# Editing a minibinder against an Aliarcobacter WYL domain protein

The target was a WYL domain-containing protein from *Aliarcobacter*, possibly just one domain of it. The site combined a helical surface with neighbouring strands and loops, and the binder was an 82-residue miniprotein.

Target sequence: VGKLNFDDIKNFAIFSGIKSLFPSLTNQFLKDILNDKINRAYMVQNSGFEDIEEKQQLFESLSASIIEEKTISFFYNDKKRVVNPYKLINTNGIWYLSALENNTIKTYTFSKIKSLKISSDKFIVDKNILKEIEKSEINFLSKESKEVHLKIQNSAKEYFLRKKVLSNMKIVDNTDEYFVVSTNVSFDDEILNIVKQWIPYIEILKPVELQEKLEDVLKKYLDKNIK

Starting binder: HRFLELDVRARSNGLDDEFKKTLKRALRILRKLADTFGDDRESRRLFRSLVFHFFTFFSRKFLKQFGANLTFIISFRYRDRR

Computed backbone of the complex, before any changes:
């Protein structure tokens, strides 16, 4: 008898901090949350306008390929990739695949994976690769890592430091009006999302390409008021 | 007779110890919920869907509320029952 205990479901929602996302904690509600229609409605309300249905289907296919130890292929940045899938990663709500391509660990963003196909070919799981993925934040963060310098107004210094917003941050310059920190990021959105939250107190000094990306986003937002 | 087992590891910068304990409790309950799903194909699919939605909602709420990184490394494996 595999029926769900209502108290276990309620404790799950309370302990996970997701109770406010579910209007009711009944067995029928949990059956409905596993229904694609209700899941899609909740994901749109809580995550904006992301295509959650496509990501859910991708998650199911990728998790099956990992369990069955099957090689997969897909297009990524307009290039065909053939990889052996190892782990799924969720960082701050964004899904990634950690996989082996040509004996190198690669991390692929779900939203950029297209035309996934699961091969009938099995691969042999390498225990050293599993250990490396599990042990190392560096392997997850170091692919295409960029050093970023942020200029932060001193008026925000105490709050910024107390919230521990950046991992591996180092202060590299300090003046009477601002300080400069250096950090490393693997994905542009990690830094762009932070800087947007702290406007106008933080600006990006290096790399210039990230500051240009930020300015493009802000320009598009303001341009909805032009003509 | 092969059941799905959730393999999950969490990493965060800036979590206090009380919140880490709360997170560990939530993950333990999620793993316990795995035991309520059968070993048939549809039950395994439904459990994977639950895991997808749980981590999507939880991670986004956490980032929004605390502004700190939270990473989950997730896989599934088969477990024999004896």
């Amino acid at each position: 008898v595999g029926k769900l205990n209502f108290d276990d479901i309620k404790n799950f929602a309370i302990f996970s901090g997701i109770k406010s996302l579910f209007p009711s904690l009944t067995n029928q509600f949990l059956k409905d949350i596993l229904n694609d229609k209700i899941n899609r409605a909740y994901m749109v309300q809580n995550s904006g306008f992301e295509d959650i249905e496509e990501k859910q289907q991708l998650f199911e296919s990728l998790s099956a390929s990992i369990i069955e130890e099957k090689t997969i292929s897909f297009f990524y940045n307009d290039k065909k990739r053939v990889v052996n899938p190892y782990k799924l990663i969720n960082t701050n709500g964004i899904w990634y695949l950690s996989a082996l391509e040509n004996n190198t660990i690669k991390t692929y963003t779900f939203s950029k994976i297209k035309s996934l196909k699961i091969s009938s070919d099995k691969f042999i799981v390498d225990k050293n690769i599993l250990k490396e993925i599990e042990k190392s934040e560096i392997n997850f963060l170091s692919k295409e890592s960029k050093e970023v310098h942020l200029k932060i107004q001193n008026s925000a210094k105490e709050y910024f430091l107390r919230k521990k917003v950046l991992s591996n941050m180092k202060i590299v310059d300090n003046t009477d009006e601002y300080f400069v920190v250096s950090t490393n990021v693997s994905f542009d959105d990690e830094i762009l999302n932070i800087v947007k939250q702290w406007i106008p107190y933080i600006e990006i000094l290096k790399p210039v390409e990230l500051q240009e990306k930020l300015e493009d986003v802000l320009k598009k937002y303001l341009d909805k008021n032009i003509k | 007779h092969r059941f799905l087992e959730l393999d999950v590891r969490a990493r965060s910068n800036g979590l206090d110890d009380e919140f880490k304990k709360t997170l560990k409790r939530a993950l333990r309950i999620l793993r316990k919920l795995a035991d309520t799903f059968g070993d048939d194909r549809e039950s395994r699919r439904l459990f994977r869907s639950l895991v997808f939605h749980f981590f999507t909602f939880f991670s986004r709420k956490f980032l929004k509320q605390f502004g700190a990184n939270l990473t989950f490394i997730i896989s599934f494996r088969y477990r024999d029952r004896r």

In the starting model, the binder's second helix lay against the target's Gln56, Phe59 and Trp95, while its second strand paired with the target's backbone from Leu88 to Asn92. All structures and binding effects here were computed, and none was measured in an experiment.

## Serine in place of Arg60, aspartate in place of Ser75

The binder's Arg60 grazed the target's Asn92 and Gly93, while Ser75, on the pairing strand, hydrogen-bonded and packed with the target's Lys87. With both edits included, the binder was predicted to fall far short of the starting design. No reliable pose emerged, although aspartate might have seemed a natural partner for lysine. This design could not separate the two edits.

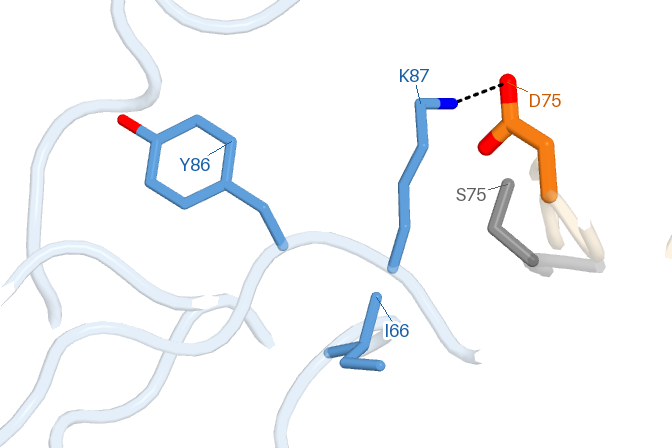
Aspartate in place of Ser75 near the target's Ile66, Tyr86 and Lys87, with the old side chain gray, the new one orange and target residues blue. Here and below, any dashes link polar atoms that lie close in one sampled model; the description keeps to bonds found in a majority of the models.

## Histidine in place of Leu63

Leu63, in the binder's second helix, packed against the target's Asn92. Predicted affinity went up, and this became the running best. Histidine kept that contact and the binder's Ser59 gained a hydrogen bond to the target's Gly93 backbone, though contacts with the target's Leu4 and Leu34 disappeared. A polar ring may have suited this polar loop better than leucine.

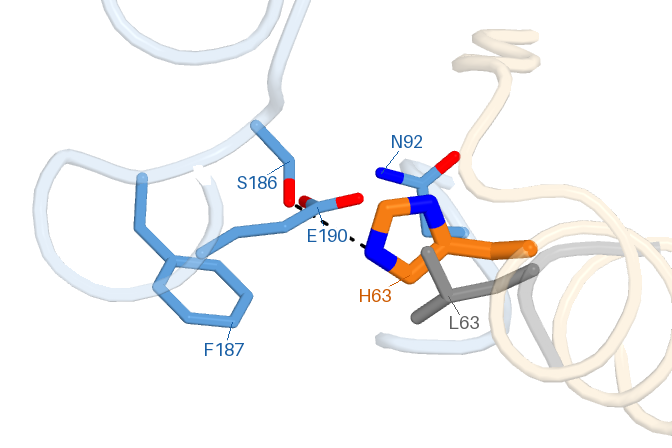
Histidine in place of Leu63 near the target's Asn92 and Glu190, with the old binder laid onto the new pose.

## Phenylalanine in place of Asn69

Asn69, in the loop before the binder's pairing strand, hydrogen-bonded to the target's Asn92. The computed change in binding was a large decrease. The model found no convincing placement, perhaps because phenylalanine's side chain could not supply that bond.

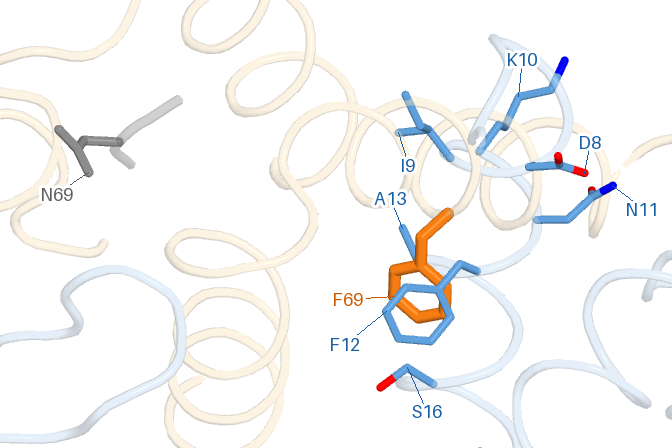
Phenylalanine in place of Asn69, laid onto the earlier design's pose, near the target's Asp8 to Ala13 and Ser16.

## Valine in place of Leu46, arginine in place of Ser59

Both positions lay in the binder's second helix. Leu46 had no stable target contact, whereas Ser59 touched the target's Asn92 and hydrogen-bonded to Asn90 and Gly93. We expected this variant to bind far more weakly than the running best. Its pose was uncertain. Arginine may have crowded the serine's niche, but valine's part was not isolated.

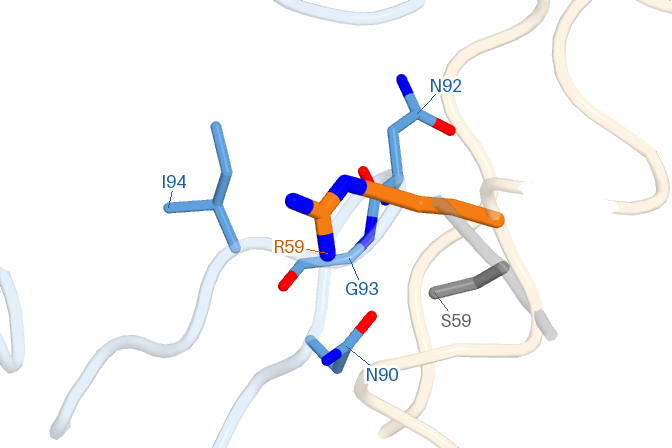
Arginine in place of Ser59, laid onto the earlier design's pose, near the target's Asn90, Asn92, Gly93 and Ile94.

## Valine in place of Ser75

The binder's Ser75 still hydrogen-bonded to the target's Lys87. With valine there, the binder was predicted to trail the running best badly, and it had no dependable pose. Neither valine nor the earlier aspartate offered a hydroxyl, suggesting that this small, neutral polar group mattered.

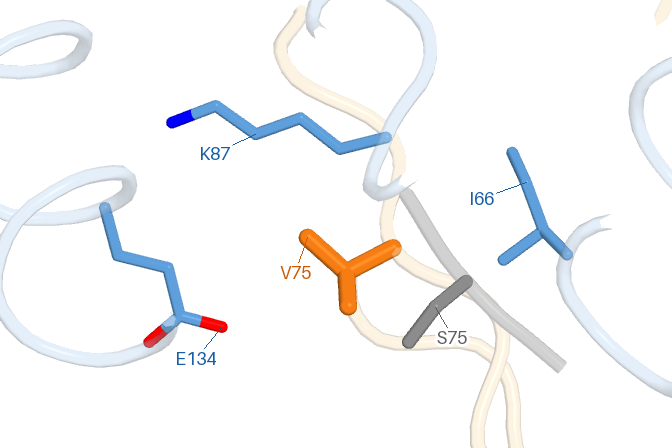
Valine in place of Ser75 near the target's Ile66, Lys87 and Glu134.

## Tyrosine in place of Phe72

Phe72, on the binder's pairing strand, made a backbone hydrogen bond with the target's Asn90. Predicted affinity dropped sharply. Tyrosine kept the bond and packed against Asn90 in a shifted pose, so the contacts did not explain the loss.

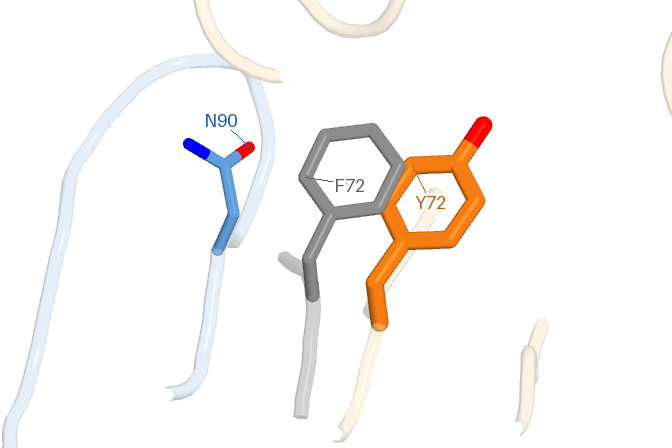
Tyrosine in place of Phe72 beside the target's Asn90.

## Tryptophan in place of Phe58

In the running best, Phe58 of the second helix made no consistent target contact. The modelled change in binding was a decrease. Tryptophan packed against the target's Ser16 and hydrogen-bonded to its backbone, but the pose moved. Among several exchanged contacts, the binder's Ser75 lost its bond to the target's Lys87. The larger ring may have gained its foothold at the expense of better ones.

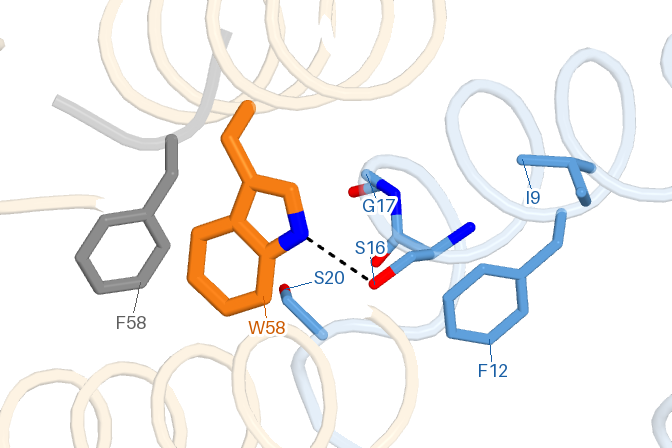
Tryptophan in place of Phe58 near the target's Phe12, Ser16 and Ser20.

## Lysine in place of Arg45

Arg45, in the binder's second helix, only brushed the target's Glu60. We expected weaker binding from this variant than from the running best. Lysine kept the charge and the faint contact, while the pose shifted and the binder's Leu50 regained the target's Leu34. Nothing there accounted for the decline.

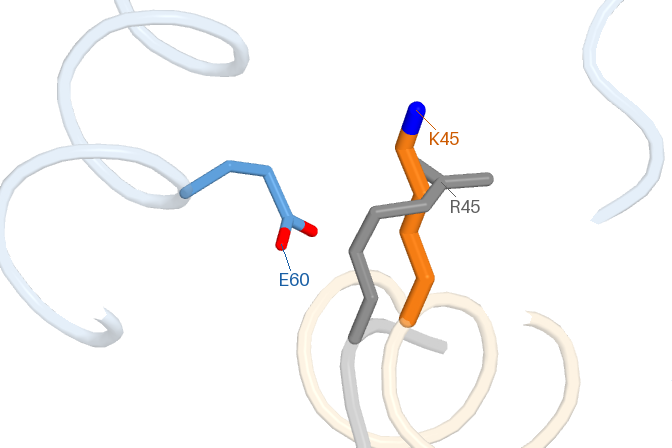
Lysine in place of Arg45 near the target's Glu60.

## Alanine in place of Asn69

This edit returned to the binder's loop asparagine, which bonded to the target's Asn92. With alanine included, the binder was predicted to perform far below the running best. Alanine scarcely reached Asn92, and the pose shifted. Since small and large nonpolar replacements both fared poorly, the missing hydrogen bond was the likely common cause.

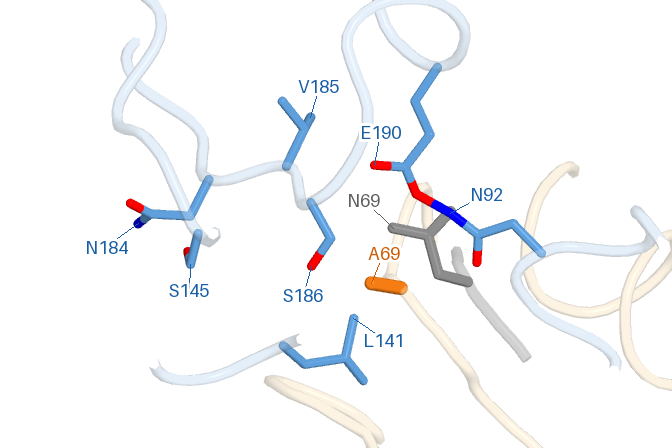
Alanine in place of Asn69 near the target's Asn92, Ser186 and Glu190.

## Leucine in place of Phe55, arginine in place of Phe58

In the binder's second helix, Phe55 packed against the target's Asn90 and Trp95, while Phe58 lacked a regular partner. Predicted affinity fell steeply, and no trustworthy pose remained. Arginine may have brought an unwelcome charge near the target's hydrophobic Phe12, though this design alone could not assign blame.

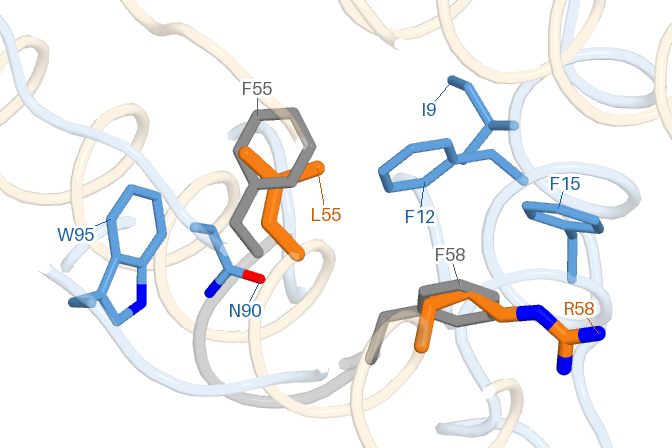
Leucine in place of Phe55 and arginine in place of Phe58, with the target's Phe12, Phe15, Asn90 and Trp95.

## Histidine in place of Phe55

Here only the binder's Phe55 changed, at its contact with the target's Asn90 and Trp95. The computed effect was a large loss of binding. The model could not place the binder with confidence. Histidine kept a ring, but was probably too polar for this spot against tryptophan.

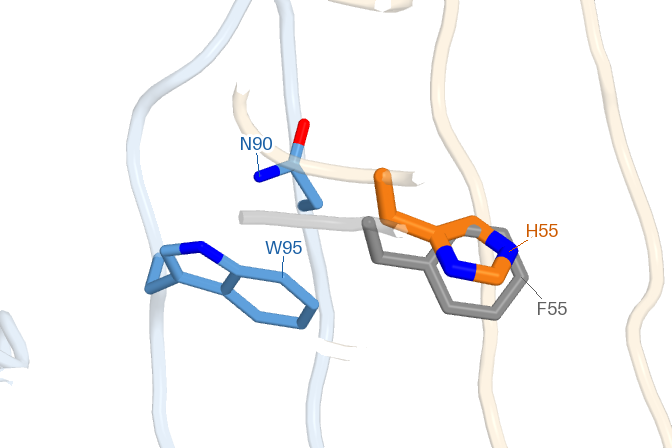
Histidine in place of Phe55 beside the target's Asn90 and Trp95.

## Isoleucine in place of Ala26, arginine in place of Lys64

Neither Ala26, in the binder's first helix, nor Lys64, in its second, touched the target consistently in the running best. We expected stronger binding from this variant, and both edits were carried forward. The pose shifted, but neither new side chain found a lasting partner. The contacts left the gain unexplained, and neither edit could be credited alone.

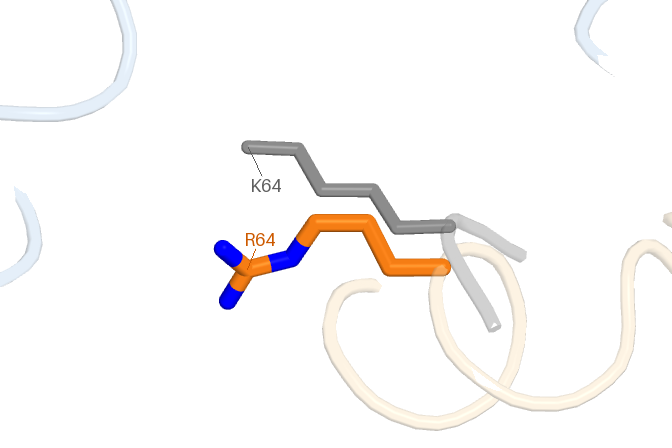
Arginine in place of Lys64, with the old binder laid onto the new pose and no target residue near enough to draw.

## Serine in place of Arg60

By now, the binder's Arg60 hydrogen-bonded to the backbone of the target's Asn92. With serine included, the binder was predicted to track the running best closely, and the edit was not kept. Serine just grazed the target's Asn92 and Gly93, while the binder's His53 gained packing against the target's Gln56 in a shifted pose. Arginine thus seemed dispensable, pointing to Asp75 as the first design's likelier problem.

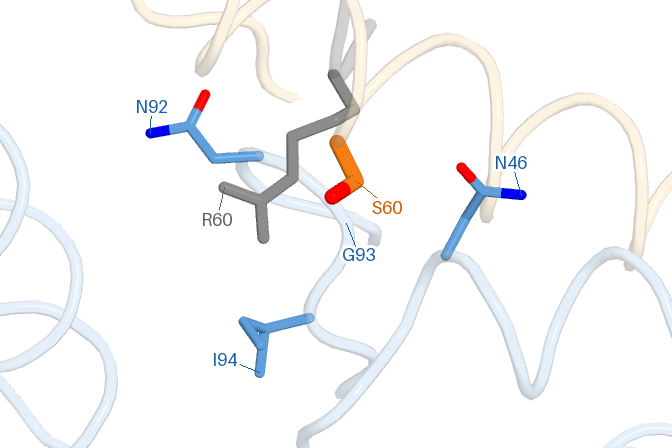
Serine in place of Arg60 near the target's Asn46, Asn92, Gly93 and Ile94.

## Aspartate in place of Ser49

Ser49, in the binder's second helix, hydrogen-bonded to the target's Gln56. Predicted affinity went down. Aspartate lost that bond and sat close to the target's Glu60, where the two negative charges probably repelled each other.

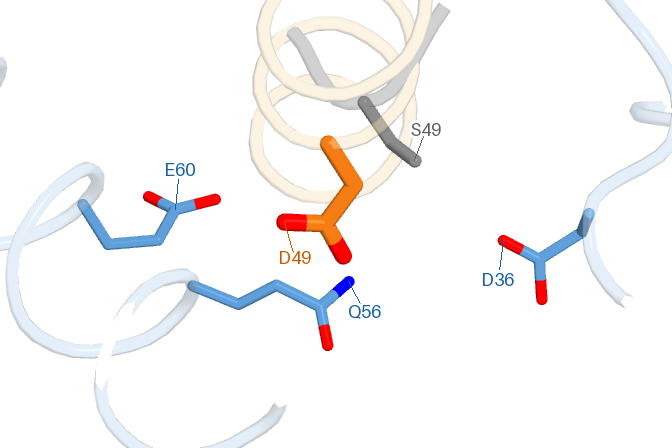
Aspartate in place of Ser49 near the target's Asp36, Gln56 and Glu60.

## Leucine in place of Phe55

The binder's Phe55, still against the target's Asn90 and Trp95, now became leucine with no accompanying edit. The modelled change in binding was an increase, making this the running best. Leucine kept Trp95 but let go of Asn90. As the pose shifted, the binder's His63 reached the target's Glu190 and its Ile74 reached the target's Phe59. A smaller side chain that stayed hydrophobic may have let the helix settle better. This also cast suspicion on Arg58 in the earlier pair, although the background had since changed.

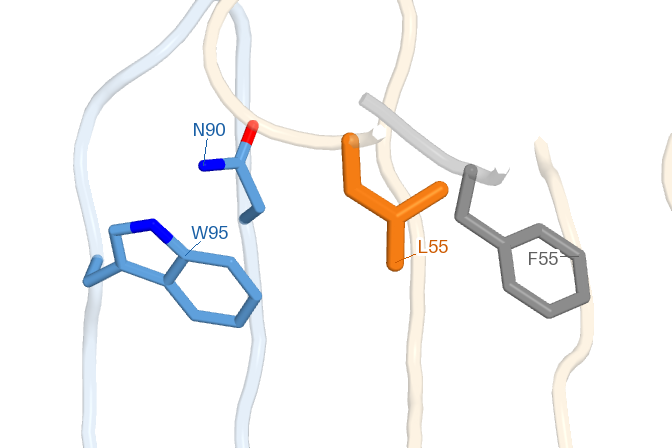
Leucine in place of Phe55 beside the target's Asn90 and Trp95.

## The overall best design

The best design carried Ile26, Leu55, His63 and Arg64. It was predicted to bind far better than the start, with a confidently modelled interface.

Final binder: HRFLELDVRARSNGLDDEFKKTLKRILRILRKLADTFGDDRESRRLFRSLVFHFLTFFSRKFHRQFGANLTFIISFRYRDRR

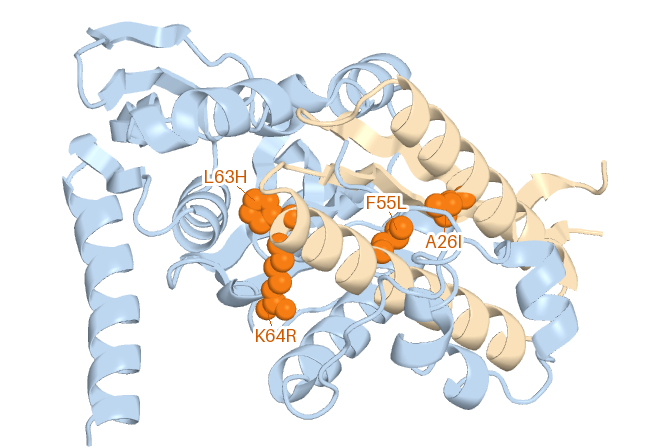
The final complex, with the target pale blue, the binder pale orange and side chains that differ from the start as orange spheres.

## What this target wants from a binder

The predictions favored a hydrophobic centre, with the binder's Phe52, Leu55, Ile74 and Phe76 covering the target's Phe59 and Trp95. Alongside it, binder residues 70, 72 and 74 paired with the target's backbone. At position 55, leucine was preferred to phenylalanine, and histidine fared much worse.

Around that centre, the models favored polar binder side chains: Ser49 for the target's Gln56, Ser75 for its Lys87, and Ser59, His63 and Asn69 around its Asn92 loop. The binder's Asp7, Arg9 and Arg48 added salt bridges to the target's Lys87, Glu134 and Glu60, respectively, though these went untested.

The predictions argued against nonpolar replacements for the binder's Asn69, giving up its Ser75 hydroxyl, placing negative charge near the target's Glu60, and enlarging the binder's rings at 58 or 72.